# Editing a nanobody against endoribonuclease YbeY

The target is endoribonuclease YbeY: MIDLIARKRPPAGLRPALRASLSAAMQHFGGEEREVTVVLVGDPEIRALKLEHWGEDAATDVLSFPTWEPGDPFMPPHLGDIIISLDTAQRQAESRGHSLTREVALLASHGLTHLVGHDHPHAEGLGFEEGATGEDWQVFHDAWAAAQTGLPAGA

The starting nanobody, numbered sequentially along its chain: QVQLQESGGGLVQPGGSLRLSCAASGSIRRIIIMGWYRQDPGKGRELVALIYGGRNTDYAGSVKGRFTISRDNAKNTVYLEMSSLKPEDTAVYYCNAFIITRDRNVDQFWGQGTQVTVSS

A model of the two together, with the target as the first chain:
């Protein structure tokens, strides 16, 4: 189940598309019956969450707050929280030449992959650009491939 | 409506210890993250420590190894154990939380602050 909360009004169609996309990614990880919270915010909120003095950048596109701890043997009922900046997502969508809906779905699939216990080396972007390769990144690419099967045509 | 209430501040000698508490109450659906900030007079607030999920924590470099953040989820309460206190730790300490309310609104909440003074 996806608990989707928007502090900023997203464009029409984004909410149902994101729910379908993220559900497909959750099924890929075997977490279909689990719960995840997705929160759509602006740059000020996500910057405060990132704690500017500890991050690489002043703003970020997505943060994940897993409930699953290293060494836990079982997937918890609620996987955690994914926080996405619509402001940063909009700029990235424009730079990448695709819709805001598609960008938010990409960010959500990335966040979900972190919630289920995966990590990657730091790289610019979400690992779909030059330099973001290898097995650590492959699980993120596979999750995004699964998420795309849930997106409506043209997203 | 959500309220954060800090307690445990005070005057302590250098090298001493204090424990701060912050209890969140009100219409809370989910607390995503809790933490502590501090502010010197005439300066901006700076992060001290965060806790999220079960036990995941982050610390400012200046307090790492001396401060410990912990959380009691049953009480919606966060603690800051401060040891080896230095005069430069003197500040107003603010509790901060990113919370989803029962009406599904999402916001950051701040306490009123508690004074910590480290002086001989």
């Amino acid at each position: 189940m996806i608990d989707l909360i928007a502090r900023k009004r997203p464009p029409a169609g984004l909410r149902p598309a994101l729910r379908a996309s993220l559900s497909a990614a959750m099924q890929h990880f075997g977490g279909e019956e689990r719960e995840v919270t997705v929160v759509l915010v602006g740059d000020p909120e996500i910057r405060a969450l990132k704690l500017e003095h500890w991050g690489e950048d002043a703003a970020t596109d997505v943060l994940s707050f897993p409930t699953w701890e290293p060494g836990d043997p079982f997937m918890p009922p609620h996987l955690g929280d994914i926080i996405i900046s619509l402001d940063t997502a909009q700029r990235q969508a424009e730079s990448r030449g695709h819709s805001l809906t598609r960008e938010v779905a990409l960010l959500a699939s990335h966040g979900l992959t972190h919630l289920v216990g995966h990590d990657h080396p730091h790289a610019e972007g979400l690992g779909f650009e030059e330099g973001a390769t290898g097995e650590d990144w492959q699980v993120f690419h596979d999750a995004w491939a699964a998420a795309q099967t849930g997106l409506p045509a043209g997203a | 409506q959500v309220q954060l209430q800090e307690s445990g501040g005070g005057l302590v000698q250098p090298g001493g210890s204090l424990r701060l508490s912050c209890a969140a109450s009100g219409s809370i659906r989910r607390i995503i993250i809790m933490g502590w900030y501090r502010q010197d007079p005439g300066k901006g607030r700076e992060l001290v420590a965060l806790i999220y999920g079960g036990r995941n924590t982050d610390y400012a470099g200046s307090v790492k190894g001396r401060f410990t953040i912990s959380r009691d989820n049953a009480k919606n309460t966060v603690y800051l154990e401060m040891s080896s206190l230095k005069p430069e730790d003197t500040a107003v300490y603010y509790c901060n939380a990113f919370i989803i309310t029962r009406d599904r609104n999402v916001d950051q909440f701040w306490g009123q602050g508690t004074q910590v003074t480290v002086s001989s």

All structures and binding outcomes here are computed predictions, and none has been measured.

## Tyrosine 52 to glycine and glycine 53 to proline

In the binder's CDR2, Tyr52 rests against target Phe65, while Gly53 only brushes target Pro66 and Thr67. With both edits, the binder is predicted to bind more strongly, and this mutant becomes the parent.

Gly52 just grazes target Trp54, and Pro53 lies against target Phe65 and Thr67. Proline may take over the tyrosine's nonpolar contact while stiffening the loop, though the two edits cannot be credited separately.

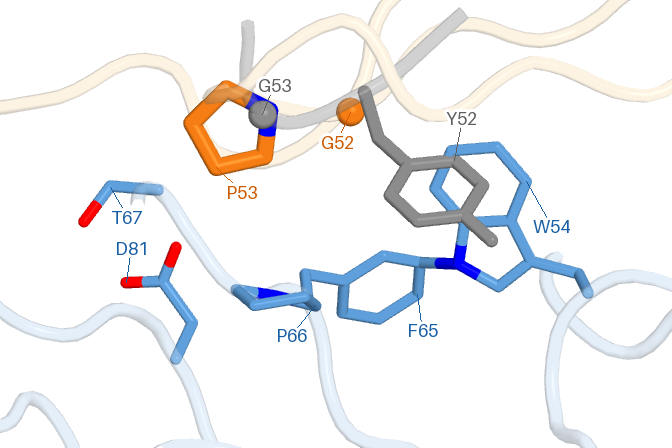
Tyrosine 52 to glycine and glycine 53 to proline near target Trp54, Phe65 and Thr67, with old side chains gray, new ones orange and target residues blue. Dashes in these pictures mark polar contacts in a single prediction; the text counts only contacts that most of the models share.

## Isoleucine 32 to leucine and glycine 52 to arginine

Ile32 in CDR1 contacts target Phe65 and Asp81, while Gly52 skims target Trp54. The modelled mutant associates far less readily than the parent, which is kept.

Leu32 retains Asp81 but loses Phe65, and Arg52 scarcely reaches target His53. Binder Val106 also slips off target Arg7. Either the lost aromatic contact or the added bulk at position 52 could be responsible.

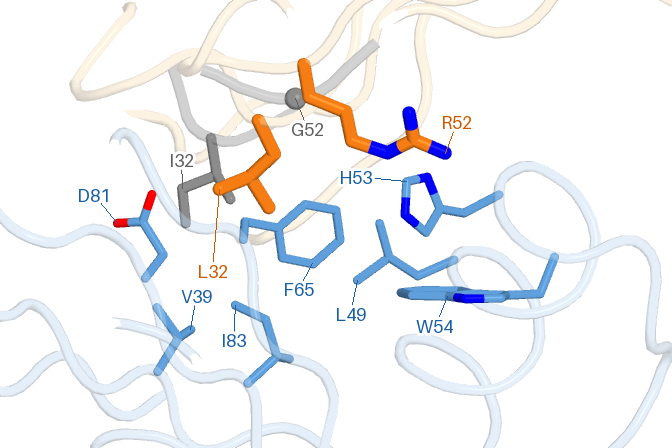
Isoleucine 32 to leucine and glycine 52 to arginine, with target His53, Phe65 and Asp81.

## Glycine 54 to tryptophan and asparagine 56 to serine

In CDR2, Gly54 makes a backbone-to-backbone hydrogen bond with target Pro66, and Asn56 leans on target Trp54. Carrying these edits, the binder is expected to be weaker, so the parent stays.

The new tryptophan meets target Thr67 and Trp68, and Ser56 preserves the asparagine's contact. The backbone bond disappears, however, and the added surface may not repay its loss.

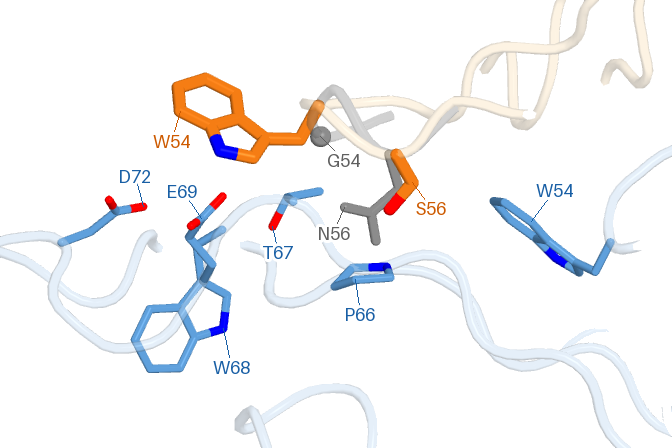
Glycine 54 to tryptophan and asparagine 56 to serine, with target Trp54, Pro66, Thr67 and Trp68.

## Arginine 55 to tyrosine

Arg55 in CDR2 lies along target Glu69 and forms salt bridges with it and Asp72. The edit seems to leave predicted affinity about intact, and it is not carried forward.

Tyr55 makes only slight contact with Glu69, while binder Ile33 gains target Leu51. The salt bridges may be worth little, as is common where water competes for the charges.

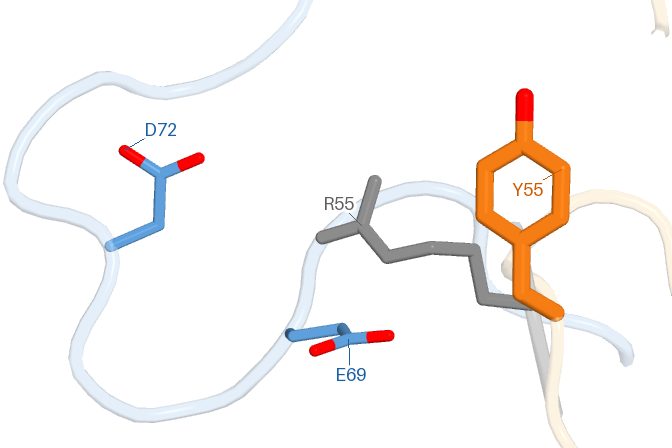
Arginine 55 to tyrosine, with target Glu69 and Asp72.

## Isoleucine 33 to phenylalanine and asparagine 105 to tyrosine

Ile33 in CDR1 touches target Trp54 and Phe65, whereas Asn105 in CDR3 has no lasting partner. Edited this way, the binder is predicted to hold the target more strongly, and it becomes the parent.

Phe33 now spans target Leu49 and Phe65, and Tyr105 hydrogen-bonds to target Arg7. Binder Phe98 and Gln108 gain target Ile83 and Leu49, respectively. Fuller coverage of the hydrophobic patch, the new hydrogen bond, or both could explain the gain.

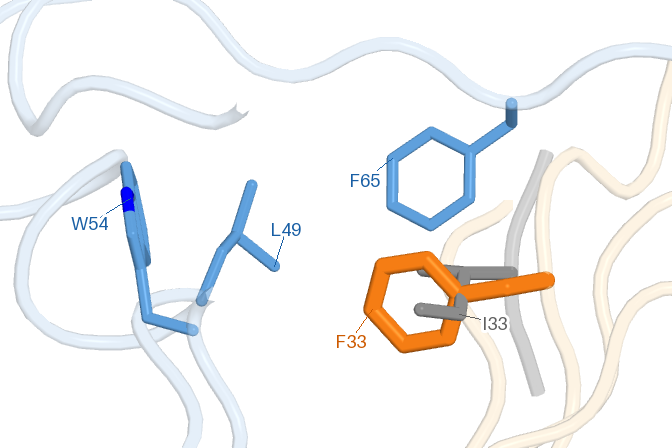
Isoleucine 33 to phenylalanine, with target Leu49, Trp54 and Phe65.

## Arginine 30 to lysine

Arg30 in CDR1 sits against target His78 and Asp81, hydrogen-bonding to the first and forming a salt bridge with the second. The lysine mutant is computed to associate far less readily, and the parent is retained.

No reliable bound arrangement emerges. Since lysine keeps the positive charge, the site probably needs arginine's reach and its flat guanidinium group, which can engage two partners at once.

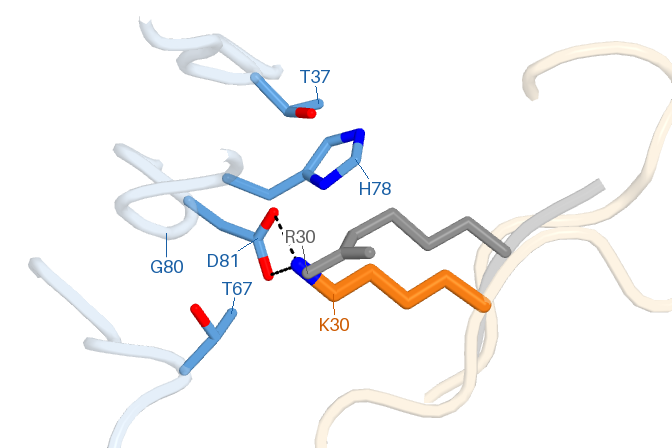
Arginine 30 to lysine, with target His78 and Asp81.

## Isoleucine 32 to leucine

Binder Ile32 still contacts target Phe65 and Asp81. With this edit alone, the binder is predicted to be much weaker, so the parent stands.

The mutant cannot be placed on the target with confidence. Leucine matches isoleucine in size but branches one carbon farther out, so shape appears to matter here. That fits the loss of Phe65 when Leu32 came with Arg52.

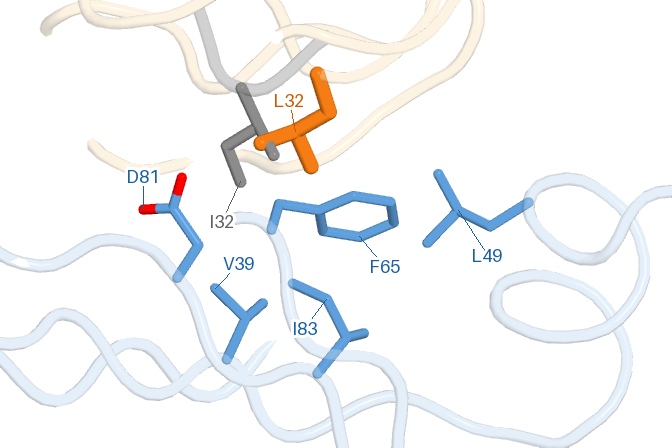
Isoleucine 32 to leucine, with target Phe65, Asp81 and Ile83.

## Arginine 30 to serine and glutamine 108 to alanine

Arg30 engages target His78 and Asp81. Gln108 in CDR3 hydrogen-bonds to the backbone of target Ala48 and touches Leu49. Together, the edits seem to diminish predicted affinity sharply, and neither is kept.

The binding mode becomes uncertain. Serine offers neither arginine's length nor its charge, which may be explanation enough given the lysine result. The cost of Ala108 is unresolved.

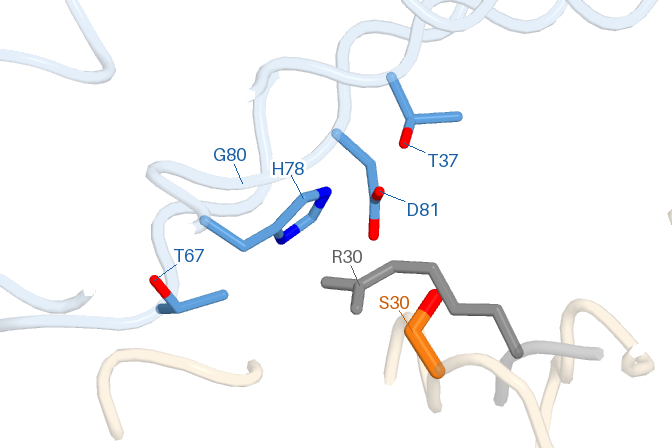
Arginine 30 to serine, with target Thr37, His78 and Asp81.

## Isoleucine 32 to arginine and valine 106 to tryptophan

Ile32 adjoins target Phe65 and Asp81. Val106 in CDR3 nestles among target Ile5, Arg7 and Val39, with a backbone hydrogen bond to Arg7. So edited, the binder is expected to bind far less strongly, and the parent is unchanged.

No dependable complex is predicted. Both edits replace compact, branched side chains with much larger ones, and either might overcrowd its site.

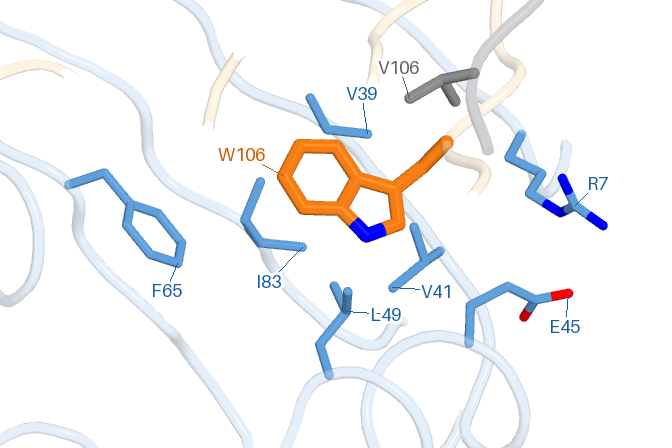
Valine 106 to tryptophan, laid onto the parent's pose, with target Arg7 and Val39.

## Tyrosine 59 to serine

Tyr59 in CDR2 makes only glancing contact with target His53. The modelled mutant associates more readily and becomes the parent.

Ser59 touches His53 just as lightly, so the contacts do not explain the improvement.

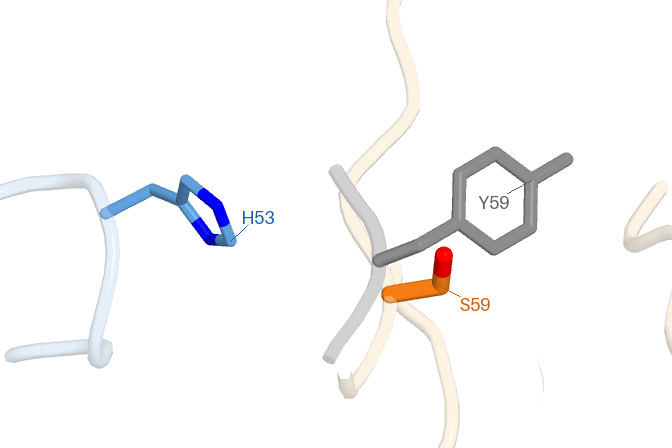
Tyrosine 59 to serine, with target His53.

## Glycine 52 to tyrosine and glycine 54 to glutamine

Binder Gly52 now grazes target Phe65, and Gly54 skims target Pro66, Thr67 and Glu69. Carrying both edits, the binder is predicted to be far weaker, and the parent stays.

Tyr52 meets Phe65, while Gln54 contacts target residues Pro66 through Trp68 and hydrogen-bonds to the backbones of both. But the binder shifts: it gains a salt bridge from Arg29 to target Glu35, while Arg30, Arg55 and Tyr105 lose contacts with target Asp81, Glu69 and Arg7, respectively. The local gains appear to come at the expense of the wider fit.

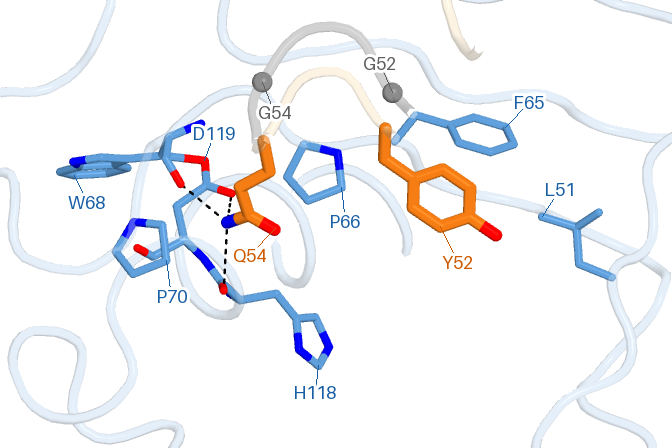
Glycine 52 to tyrosine and glycine 54 to glutamine, with target Phe65, Pro66 and Trp68.

## Glycine 52 to tyrosine and asparagine 56 to histidine

Binder Gly52 and Asn56 lightly touch target Phe65 and Pro66, respectively. This pair seems to lower predicted affinity greatly and is set aside.

Tyr52 again reaches Phe65, and His56 lies against target Glu69 with a backbone hydrogen bond. Binder Leu50 trades target Leu51 for His53, and framework Tyr37 picks up target Glu52. Tyr52, shared with the previous mutant, is the likelier cause.

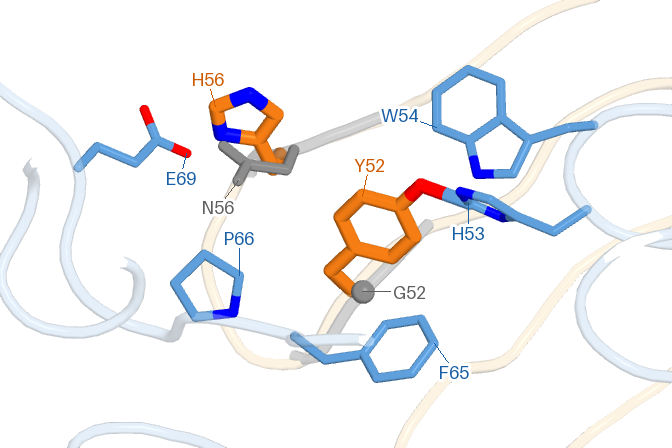
Glycine 52 to tyrosine and asparagine 56 to histidine, with target Phe65, Pro66 and Glu69.

## Glycine 52 to tyrosine

Here the only edit is at binder Gly52, with its faint contact to target Phe65. With tyrosine restored, the binder is predicted to bind much less strongly, so glycine stays.

Tyr52 contacts Phe65, but binder Leu50 and Asp58 lose target Leu51 and Trp54. This edit alone is therefore enough for a large loss. With binder Pro53 and Phe33 already against Phe65, there may be little room for a bulky side chain, or the loop may need glycine's backbone freedom.

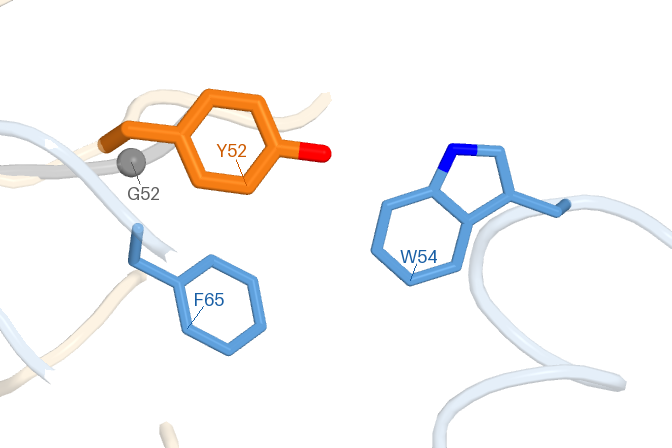
Glycine 52 to tyrosine, with target Trp54 and Phe65.

## Asparagine 56 to histidine and glutamine 108 to leucine

Binder Asn56 brushes target Pro66, while Gln108 bonds to the backbone of target Ala48 and touches Leu49. The mutant is computed to associate about as readily as the parent, which is kept.

His56 contacts Pro66 and hydrogen-bonds to target Glu69. Leu108 keeps Leu49 but gives up the hydrogen bond. The edits may be harmless or may offset each other. Binder Leu50 and Asp58 lose the same contacts as with Tyr52, so those losses alone probably do not explain that edit's cost.

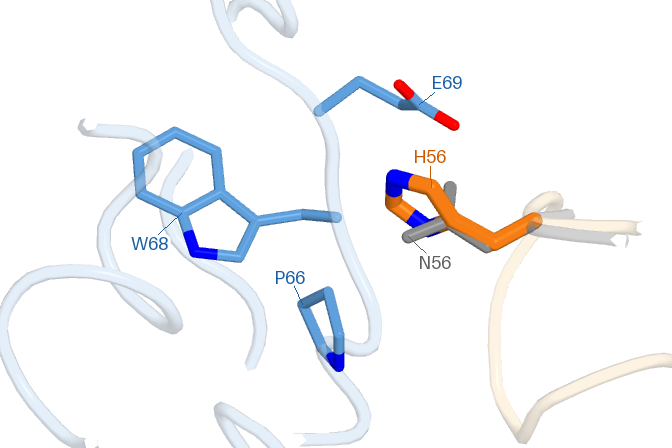
Asparagine 56 to histidine, with target Pro66, Trp68 and Glu69.

## Glycine 52 to tyrosine and arginine 102 to valine

Gly52 sits at the edge of target Phe65, and Arg102 in CDR3 has no persistent contact. With these edits, the binder is expected to be much weaker, and the parent remains.

Tyr52 meets Phe65 as before, and Val102 finds no partner either. The tyrosine could account for the whole loss, so little is learned about position 102.

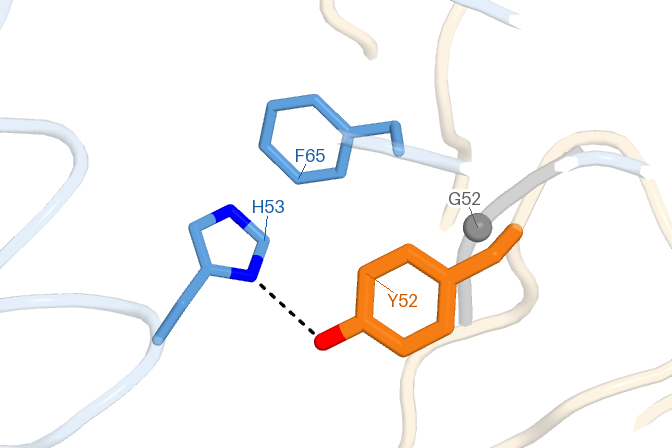
Glycine 52 to tyrosine, with target His53 and Phe65.

## Arginine 29 to phenylalanine and tyrosine 105 to glutamate

Arg29 in CDR1 forms a salt bridge with target Asp3, and Tyr105 hydrogen-bonds to target Arg7. These edits seem to reduce predicted affinity steeply and are dropped.

Phe29 hardly reaches Asp3, and Glu105 makes no stable contact despite a charge that could pair with Arg7. Binder Arg104 also loses its bond to the backbone of target Leu4, and Arg30 rests less closely on target Asp81. Either edit may loosen the hold on the target's first strand.

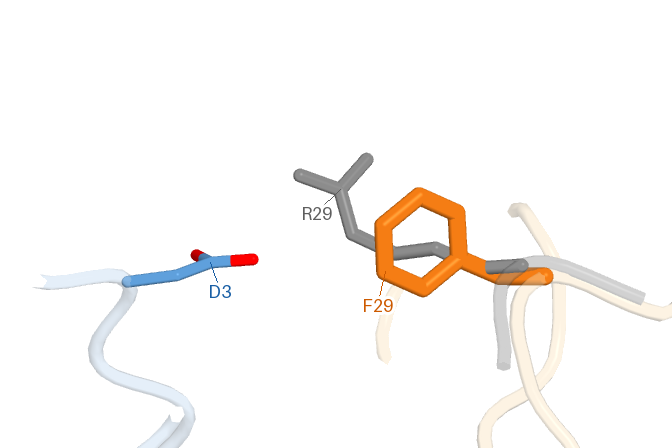
Arginine 29 to phenylalanine, with target Asp3.

## Arginine 55 to asparagine and isoleucine 100 to leucine

Arg55 lies along target Glu69 with a backbone hydrogen bond, and Ile100 in CDR3 rests on target Ile5. Given both edits, the binder is predicted to bind far less strongly, so the parent holds.

No trustworthy placement is found. Position 55 tolerated tyrosine in an earlier parent, which casts suspicion on Leu100 and its altered branching, but Asn55 cannot be excluded.

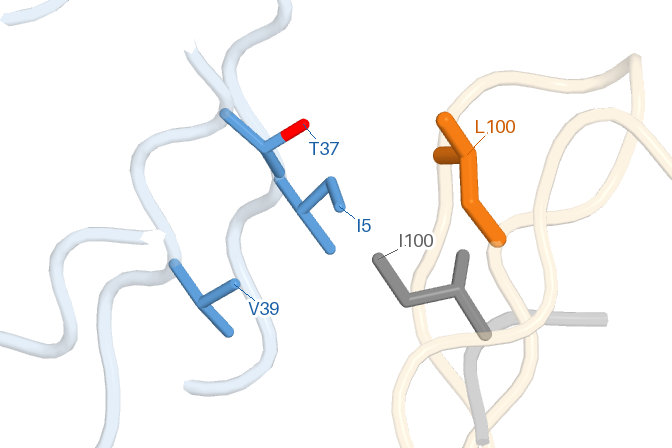
Isoleucine 100 to leucine, with target Ile5, Thr37 and Val39.

## Isoleucine 32 to lysine and valine 106 to glutamine

Binder Ile32 contacts target Phe65 and Asp81, and Val106 fits among target Ile5, Arg7 and Val39. The modelled mutant associates far less readily and is not kept.

Its position on the target is uncertain. Both edits put longer, polar side chains into largely nonpolar sites, and either could spoil the fit.

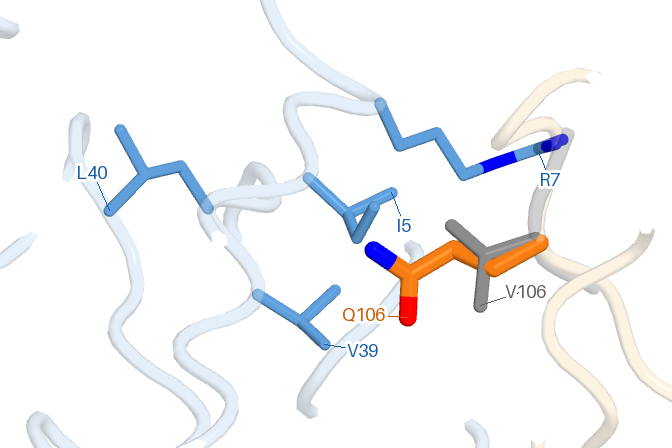
Valine 106 to glutamine, laid onto the parent's pose, with target Ile5, Arg7 and Val39.

## The final design and what the target wants

The best design overall is the last parent: QVQLQESGGGLVQPGGSLRLSCAASGSIRRIIFMGWYRQDPGKGRELVALIGPGRNTDSAGSVKGRFTISRDNAKNTVYLEMSSLKPEDTAVYYCNAFIITRDRYVDQFWGQGTQVTVSS

It carries isoleucine 33 to phenylalanine, tyrosine 52 to glycine, glycine 53 to proline, tyrosine 59 to serine and asparagine 105 to tyrosine. It is predicted to bind far better than the starting nanobody, through a confidently modelled interface.

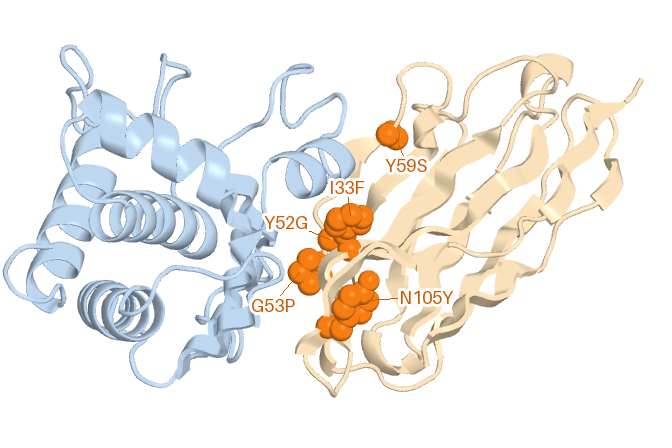
The whole final complex, with the target pale blue, the binder pale orange and side chains that differ from the start as orange spheres.

The predictions favor close nonpolar coverage of target Phe65, Leu49 and Ile83, supplied by binder Ile32, Phe33, Pro53 and Phe98. Beside this patch, target His78 and Asp81 prefer arginine at binder position 30. The evidence from single edits is clearest for keeping Arg30, Ile32 and Gly52, and for serine over tyrosine at 59.

Along the target's first strand, the favored designs have compact, branched Ile100 and Val106 against Ile5, Arg29 and Arg104 paired with Asp3, and Tyr105 and Asp107 engaging Arg7. Where these were edited, it was always in pairs, so their individual worth is less certain. Binder positions 55, 56 and 108 appear to allow some variation.

The predictions argue against bulk at binder position 52, and more tentatively against bulk at 54 or long side chains at 32 and 106. They also warn against assuming that similar residues are interchangeable: on this target, lysine does not stand in for Arg30, nor leucine for Ile32.